How can a small protein grip a surface where hydrocarbon patches lie among charged side chains? It must cover the nonpolar parts while leaving the charges either water or a suitable partner. That is the problem posed by this site on a bacterial ParB/Sulfiredoxin domain-containing protein.

Target: MSEADVLLGKVVLDIHRKRRRSHFVSVPLFSLKQIHPINRDNSVAATEKRIAVLKEHGQAIAQAGHLDRAGLNRYLPSVSAVKVVADGNGNYIAFEGNGRLVALQNVFTPVDNINVEVEEYLFSDSATILRRINRVRALHNLRPEEDMPR

Starting minibinder, 73 residues: SEIKEAFERYKEASPEDQQKIIKFMSEVLGMKDEEIKKILSNPEDLLKLSKSKYSKDVAYLSRFVADWLGEGN

Folding the sequences together gives this model.
């Protein structure tokens, strides 16, 4: 387990400890960003299986234009919702559901205009949470296009 | 449950991965490696920890362990 993996676990625990509330929101698929790469063998293999399922059902998903909780459960079953923190710039960083996110973004493109229902966590001090998220992303070589607010 | 899934995946993990999870949980919970190892060897002990003052932490750690050892989500 790398330094980046340890920090990821601590940050995710901190996110859950400091959540003030959460709510479900429908967001553009391509407004979602990862907190960590998909690079472990089991995760890569699962993502490949998810891609195959999405390709099989891709026309139906694109015709619907969205994946609500029922759609996600049907095509990409998981014990948990895709969970995100808003970055303040119109994007959302997924701290849970990164394997599903990678699969979705592999199969679809921005012009498909697909929205995804995700669980957004809200905090009293979002700036501190985002700073910790960005440190995790930096240790995994995931750089924002521009600096996060400080 | 997430606790049951975490236990099952831990039990099937390699000794190397088990040790990594033990060290991680020890560091986060402030418990000795041997205590964590005993808890992870017995699902009833893990369940007892989930009902203690650490209940929220155990729930989220169990989620992380299940994802890290498993397929990810």
């Amino acid at each position: 387990m790398s330094e980046a993996d340890v920090l990821l676990g601590k940050v995710v625990l901190d996110i859950h400890r400091k959540r003030r509330r959460s709510h479900f929101v429908s967001v553009p698929l391509f407004s979602l960003k990862q907190i960590h790469p998909i690079n472990r063998d089991n995760s890569v293999a699962a993502t490949e299986k998810r891609i195959a399922v999405l390709k099989e059902h891709g026309q139906a998903i694109a015709q619907a234009g969205h994946l609500d909780r029922a759609g996600l459960n049907r095509y990409l079953p998981s014990v948990s919702a895709v969970k995100v923190v808003a970055d303040g710039n119109g994007n959302y960083i997924a701290f849970e559901g990164n394997g599903r996110l990678v699969a979705l973004q592999n199969v679809f493109t921005p012009v498909d205009n697909i929205n995804v229902e995700v669980e957004e966590y809200l905090f009293s001090d979002s700036a501190t949470i985002l700073r910790r998220i960005n440190r995790v992303r930096a240790l995994h070589n995931l750089r924002p296009e521009e600096d996060m607010p400080r | 449950s997430e606790i049951k899934e975490a236990f099952e995946r831990y039990k099937e993990a390699s000794p190397e991965d088990q040790q990594k999870i033990i060290k991680f949980m020890s560091e986060v919970l402030g418990m000795k490696d041997e205590e964590i190892k005993k808890i992870l060897s017995n699902p009833e002990d893990l369940l007892k920890l989930s009902k203690s003052k650490y209940s929220k932490d155990v729930a989220y750690l169990s989620r992380f362990v299940a994802d890290w050892l498993g397929e990810g989500n």

Every effect comes from comparing predicted interfaces, so structures and outcomes alike are computed, not measured. Each trial alters the baseline, the best binder so far.

Q: What happens with methionine in place of Phe24 and threonine in place of Asn73?

A: Predicted affinity is higher, and this becomes the baseline. In helix 2, Phe24 covers target Met1, Val6 and Gly9, whereas methionine keeps only Gly9. In the tail, threonine gives up hydrogen bonds to target Ser80 and Arg100. Gains elsewhere may compensate, including a salt bridge from binder Asp17 to target Arg40, but neither substitution can be credited alone.

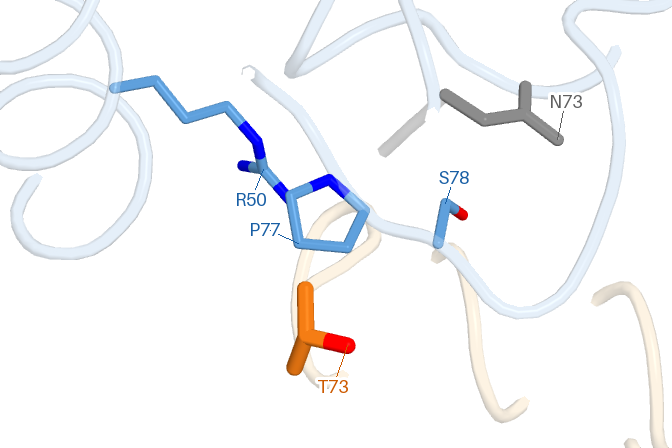
Threonine (orange) in place of Asn73 (gray), with target Arg50, Pro77 and Ser78 (blue). In every panel, a dashed line is a polar contact in that particular model; some don't hold up in repeat predictions, and the text doesn't count them.

Q: What about valine in place of Glu2, serine in place of Met24 and phenylalanine in place of Glu71?

A: Computed binding goes down sharply, and the binder cannot be placed reliably. Glu2 only grazes the target, but Met24 lies against target Gly9 and Glu71 pairs with target Arg40. Losing either interaction could contribute.

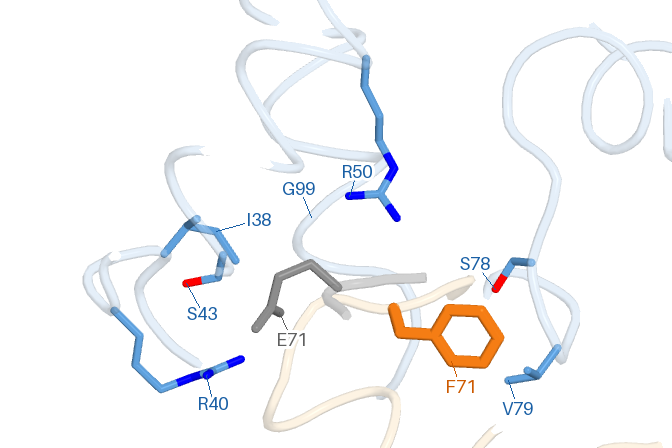
Phenylalanine in place of Glu71, overlaid on the earlier pose, with target Ile38, Arg40 and Arg50.

Q: How does helix 5 take leucine in place of Asp57 and valine in place of Leu61?

A: The pair is computed to be unfavorable. Both positions still touch target Leu13, but leucine cannot reproduce the salt bridge from Asp57 to target Arg17, and the binder shifts. The lost charge or the shorter side chain at 61 may be responsible.

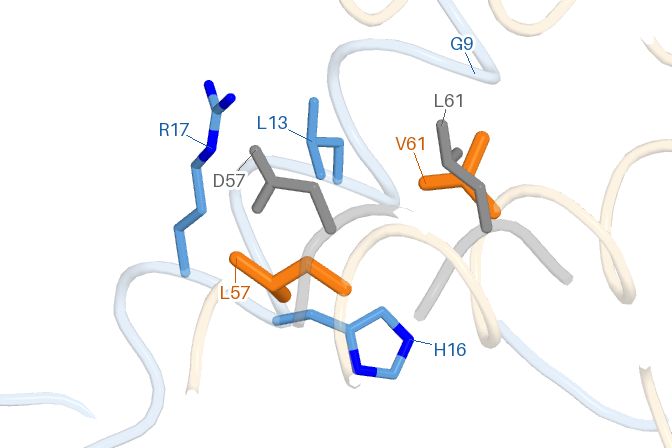
Leucine in place of Asp57 and valine in place of Leu61, with target Leu13, His16 and Arg17.

Q: What follows from arginine in place of Asp67 and isoleucine in place of Thr73?

A: Predicted affinity is far lower, with no dependable model of the complex. Asp67, in helix 5, hydrogen-bonds to the backbone of target Gly97 and pairs with target Arg100. Reversing its charge plausibly brings repulsion, though the accompanying tail substitution may also matter.

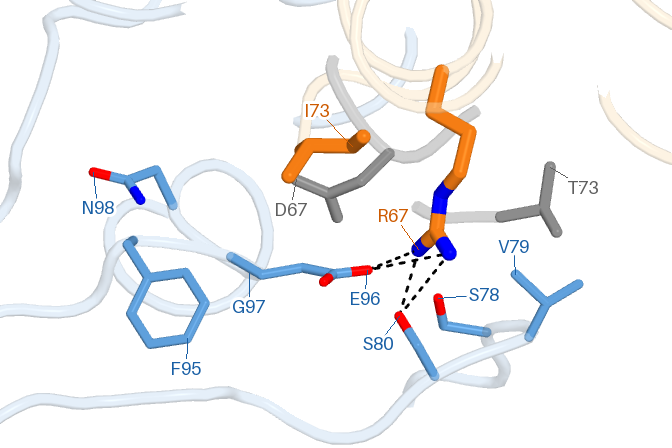
Arginine in place of Asp67 and isoleucine in place of Thr73, with target Glu96 and Gly97.

Q: What does isoleucine in place of Lys20 do?

A: Computed binding goes up greatly, and Ile20 joins the baseline. Lysine in this helix 2 position scarcely reaches target Met1. Isoleucine rests against target Asp5, while binder Met24 gains target Val6 and binder Leu69 gains a backbone hydrogen bond to target Ser43. A branched hydrocarbon apparently seats the helix better than a flexible cation, even beside an acid.

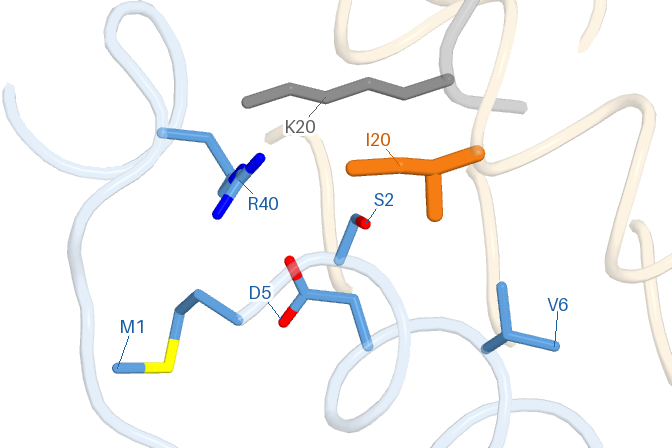
Isoleucine in place of Lys20, with target Met1, Asp5 and Val6.

Q: What comes of alanine in place of Ser50, proline in place of Ala59 and valine in place of Thr73?

A: Predicted affinity is about the same, so the baseline stays. Positions 50 and 59 make no lasting contact before or after, and residue 73 trades target Pro77 for Lys49. Proline usually strains a helix, but no net cost shows here.

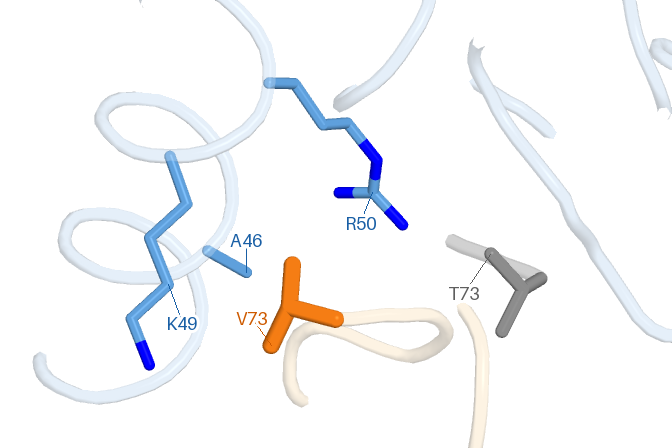
Valine in place of Thr73, with target Ala46, Lys49 and Arg50.

Q: And lysine in place of Ile20, with valine in place of Thr73?

A: This is computed to be strongly unfavorable. Residue 20 leaves target Asp5, binder Met24 leaves target Val6, and Val73 finds no steady partner. Lysine is the likely cause, since it undoes a substitution already tested alone.

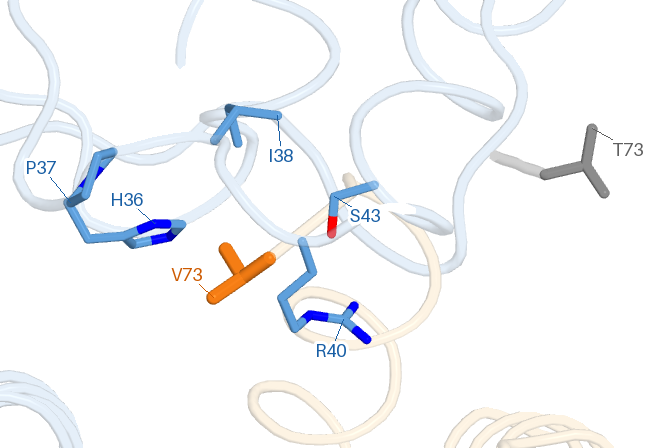
Valine in place of Thr73, with target His36, Arg40 and Ser43.

Q: How does glutamine in place of Phe64 fare?

A: Computed binding goes down steeply, leaving the binder's position uncertain. From helix 5, the phenyl ring covers target Leu8, Gly9 and Val12. Glycine has no side chain, leaving room for a flat, nonpolar ring that a polar amide probably cannot imitate.

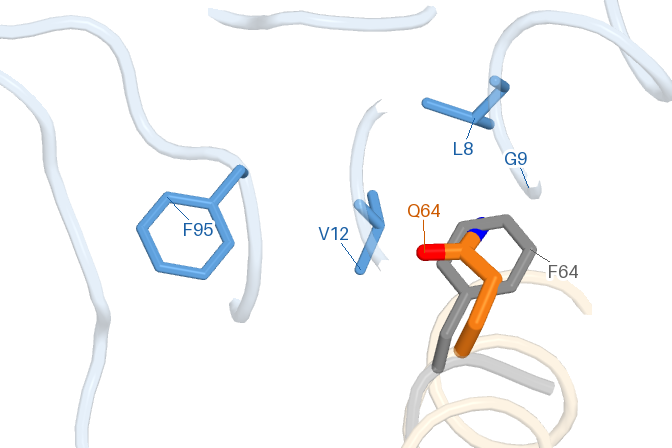
Glutamine in place of Phe64, with target Leu8, Gly9 and Val12.

Q: What about tyrosine in place of Leu69, at the end of helix 5?

A: Predicted affinity is much lower. The backbone hydrogen bond from Leu69 to target Ser43 disappears, and tyrosine merely brushes target Asn42 and Ser43. Binder Trp68 bonds to that serine instead, but binder Met24 loses target Val6, suggesting that the bulky ring disturbs the wider fit.

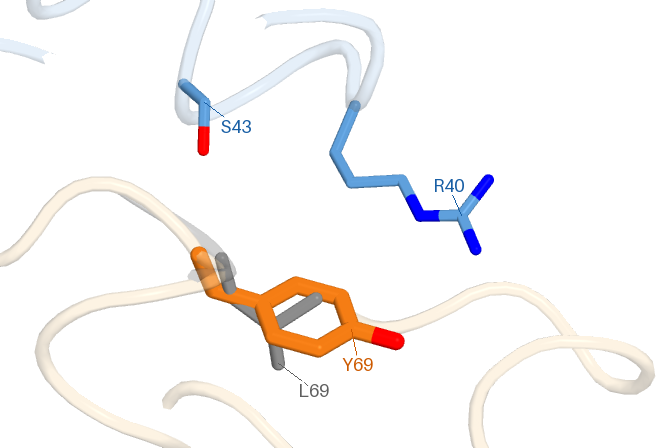
Tyrosine in place of Leu69, with target Arg40 and Ser43.

Q: What is the effect of glutamate in place of Val28?

A: Computed binding is essentially unchanged, and valine stays. Glutamate preserves this helix 2 position's contacts with target Lys10 and Leu13 and adds a salt bridge to target Arg17. The cost of stripping water from the charges may cancel that gain.

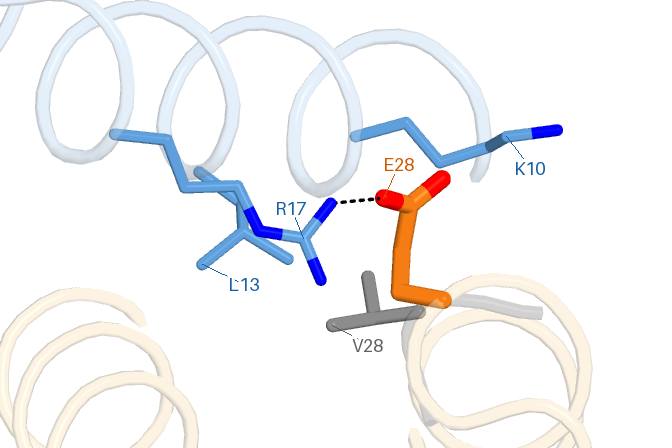
Glutamate in place of Val28, with target Lys10, Leu13 and Arg17.

Q: What happens with threonine in place of Ile20, tyrosine in place of Phe64 and valine in place of Thr73?

A: The combination is computed to be very unfavorable. Threonine still meets target Asp5, tyrosine covers the same patch as phenylalanine, and valine reaches target Val79. Yet contacts with target Val6, His36 and Ser43 are lost elsewhere. The new hydroxyls at 20 and 64 may be costly to bury, but their effects cannot be separated.

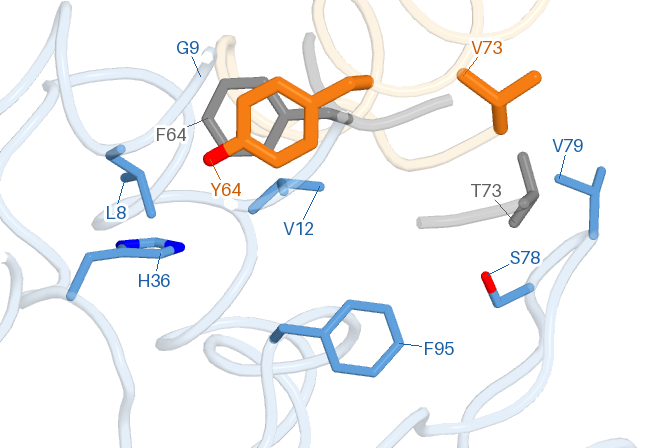
Tyrosine in place of Phe64 and valine in place of Thr73, with target Leu8, Val12 and Val79.

Q: And asparagine in place of Phe64?

A: Predicted affinity is far lower. Asparagine abandons target Leu8, Gly9 and Val12, touching target Lys10 and hydrogen-bonding to the backbone of target Val6 as the binder shifts. As with glutamine, an amide seems a poor exchange for nonpolar coverage.

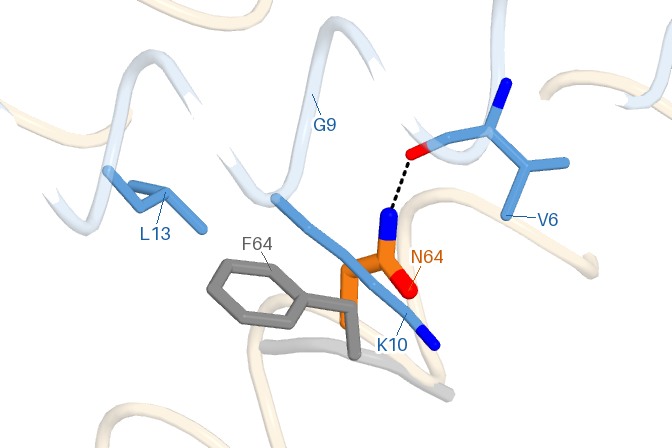
Asparagine in place of Phe64, with target Val6, Gly9 and Lys10.

Q: What does asparagine in place of Arg63 do?

A: It is computed to be roughly neutral and is not kept. Arginine, in helix 5, leans on target Ser80 and Glu96 but lies near the positive target Lys83. Asparagine hardly reaches any of them, so lost contact and relieved repulsion may balance.

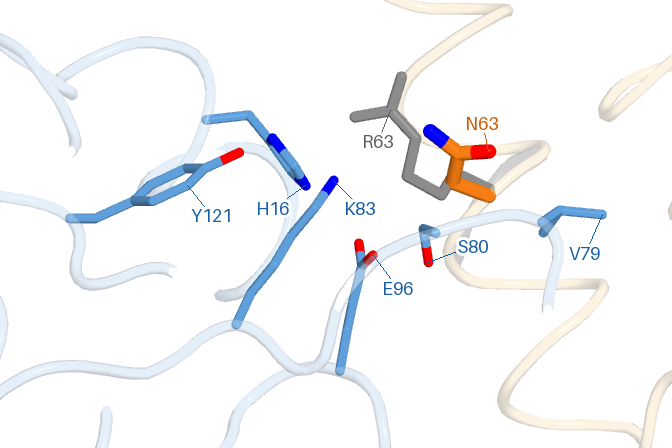
Asparagine in place of Arg63, with target Ser80, Lys83 and Glu96.

Q: How about lysine in place of Ile20, tyrosine in place of Trp68 and valine in place of Thr73?

A: Computed binding goes down a long way. Trp68 lies against target Asp5, His36 and Arg40, and tyrosine still engages them, partly through hydrogen bonds. Lys20, however, has no stable partner, the binder shifts, and its Met24 loses target Val6 and Gly9. Lysine could explain the drop, so tyrosine's own effect remains unknown.

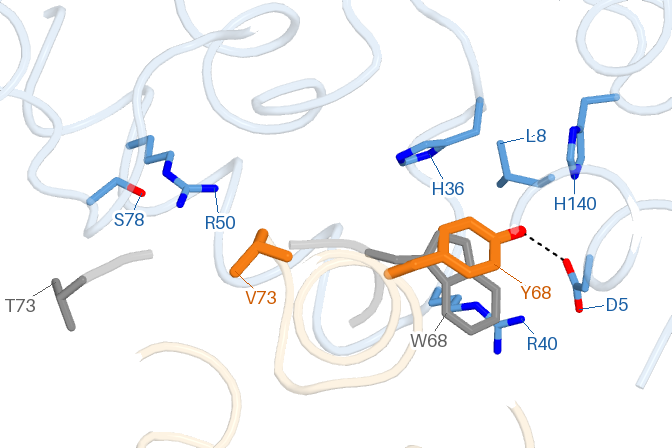
Tyrosine in place of Trp68 and valine in place of Thr73, with target Asp5, His36, Arg40 and Arg50.

Q: What follows from phenylalanine in place of Leu69?

A: Predicted affinity is lower. Phenylalanine keeps the backbone bond to target Ser43 and adds contact with target Arg40, while binder Val28 loses target Lys10. The retained bond may be why it costs less than tyrosine, but the contacts do not clearly explain the decline.

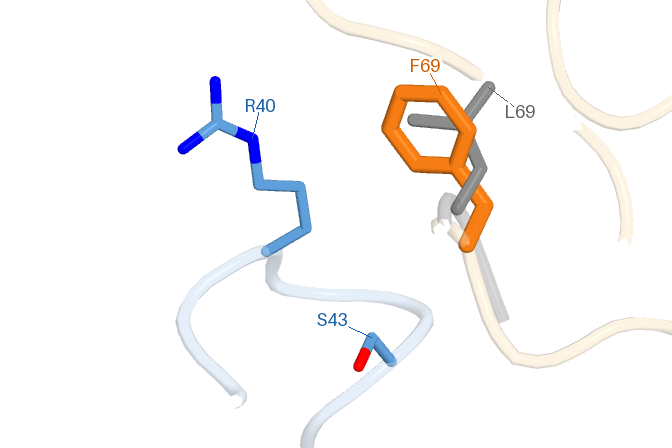
Phenylalanine in place of Leu69, with target Arg40 and Ser43.

Q: How does asparagine in place of Ile20 compare?

A: It is computed to be strongly unfavorable. Asparagine leaves target Asp5 to hydrogen-bond with the backbone of target Met1, and binder Met24 again loses target Val6. Since the old and new side chains are similar in size, nonpolar character and shape seem to matter.

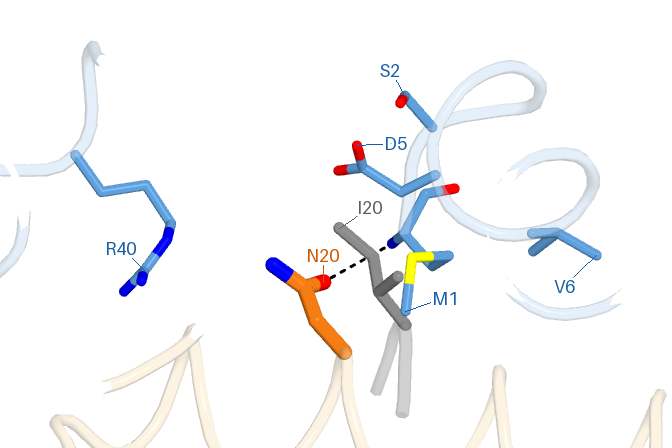
Asparagine in place of Ile20, with target Met1, Asp5 and Val6.

Q: What about methionine in place of Arg9, in helix 1?

A: Computed binding holds about level, and the baseline stands. Neither side chain contacts the target consistently, which probably explains the indifference.

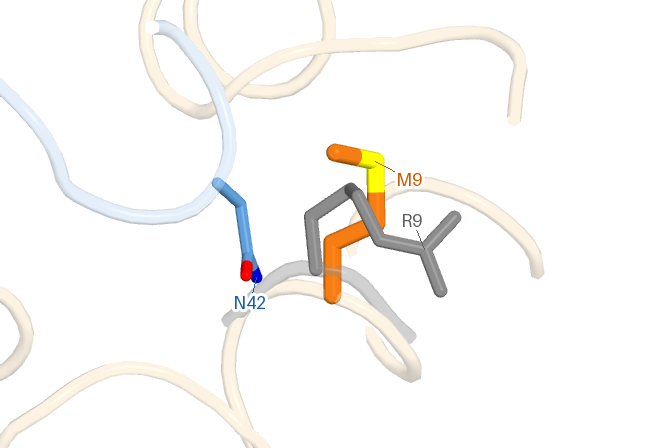
Methionine in place of Arg9, with target Asn42.

Q: What comes of aspartate in place of Tyr60, isoleucine in place of Val65 and valine in place of Thr73?

A: Predicted affinity is higher, and all three are kept. In helix 5, Tyr60 touches target Leu13 and His16, whereas aspartate retains only the histidine, whose backbone gains a hydrogen bond from binder Lys56. Residue 65 stays off the interface, and residue 73 moves from target Pro77 to Ala46. An acid may suit the neighborhood of target Arg17, but no substitution is isolated.

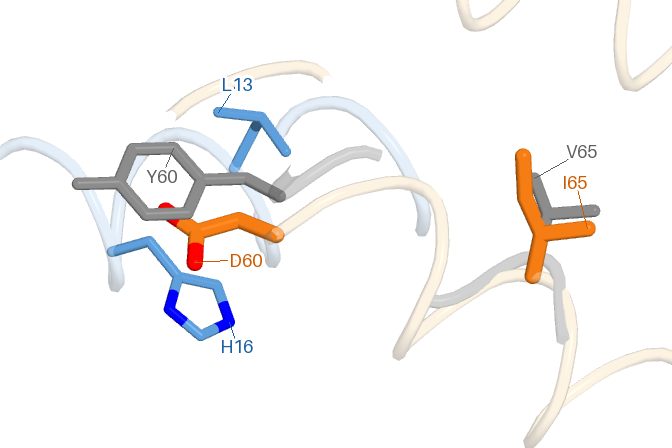
Aspartate in place of Tyr60 and isoleucine in place of Val65, with target Leu13 and His16.

This design is the best of the series, with predicted affinity far higher than at the start. It carries Ile20, Met24, Asp60, Ile65 and Val73.

Final sequence: SEIKEAFERYKEASPEDQQIIIKMMSEVLGMKDEEIKKILSNPEDLLKLSKSKYSKDVADLSRFIADWLGEGV

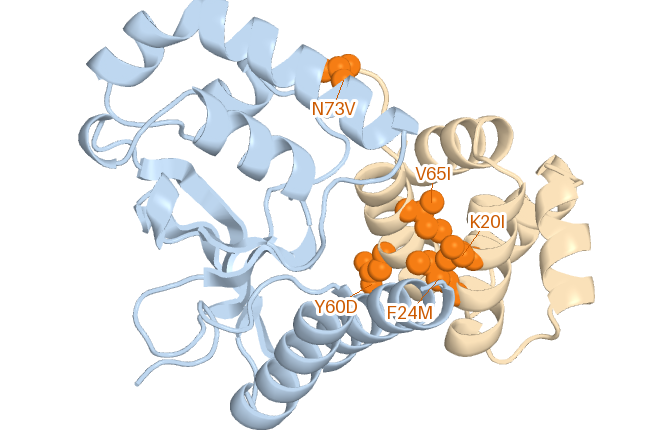
The final complex, with the target pale blue, the binder pale orange and side chains that differ from the start as orange spheres.

The predictions favor a nonpolar center laid against the target's first helix. The clearest preferences are binder Ile20 against target Asp5 and binder Phe64 over target Leu8, Gly9 and Val12. Binder Met24 and Trp68 extend that surface, though neither is tested alone. At binder position 69, whose backbone bonds to target Ser43, leucine is preferred to either ring tried.

Around this center, the predictions more tentatively favor keeping binder acids: Asp17 by target Arg40, Asp57 by target Arg17 and Asp67 by target Gly97. Binder positions 9, 28 and 63 tolerate the alternatives tried. The predictions argue against lysine or asparagine at 20, amides at 64, and giving up snug nonpolar contact for a new hydrogen bond.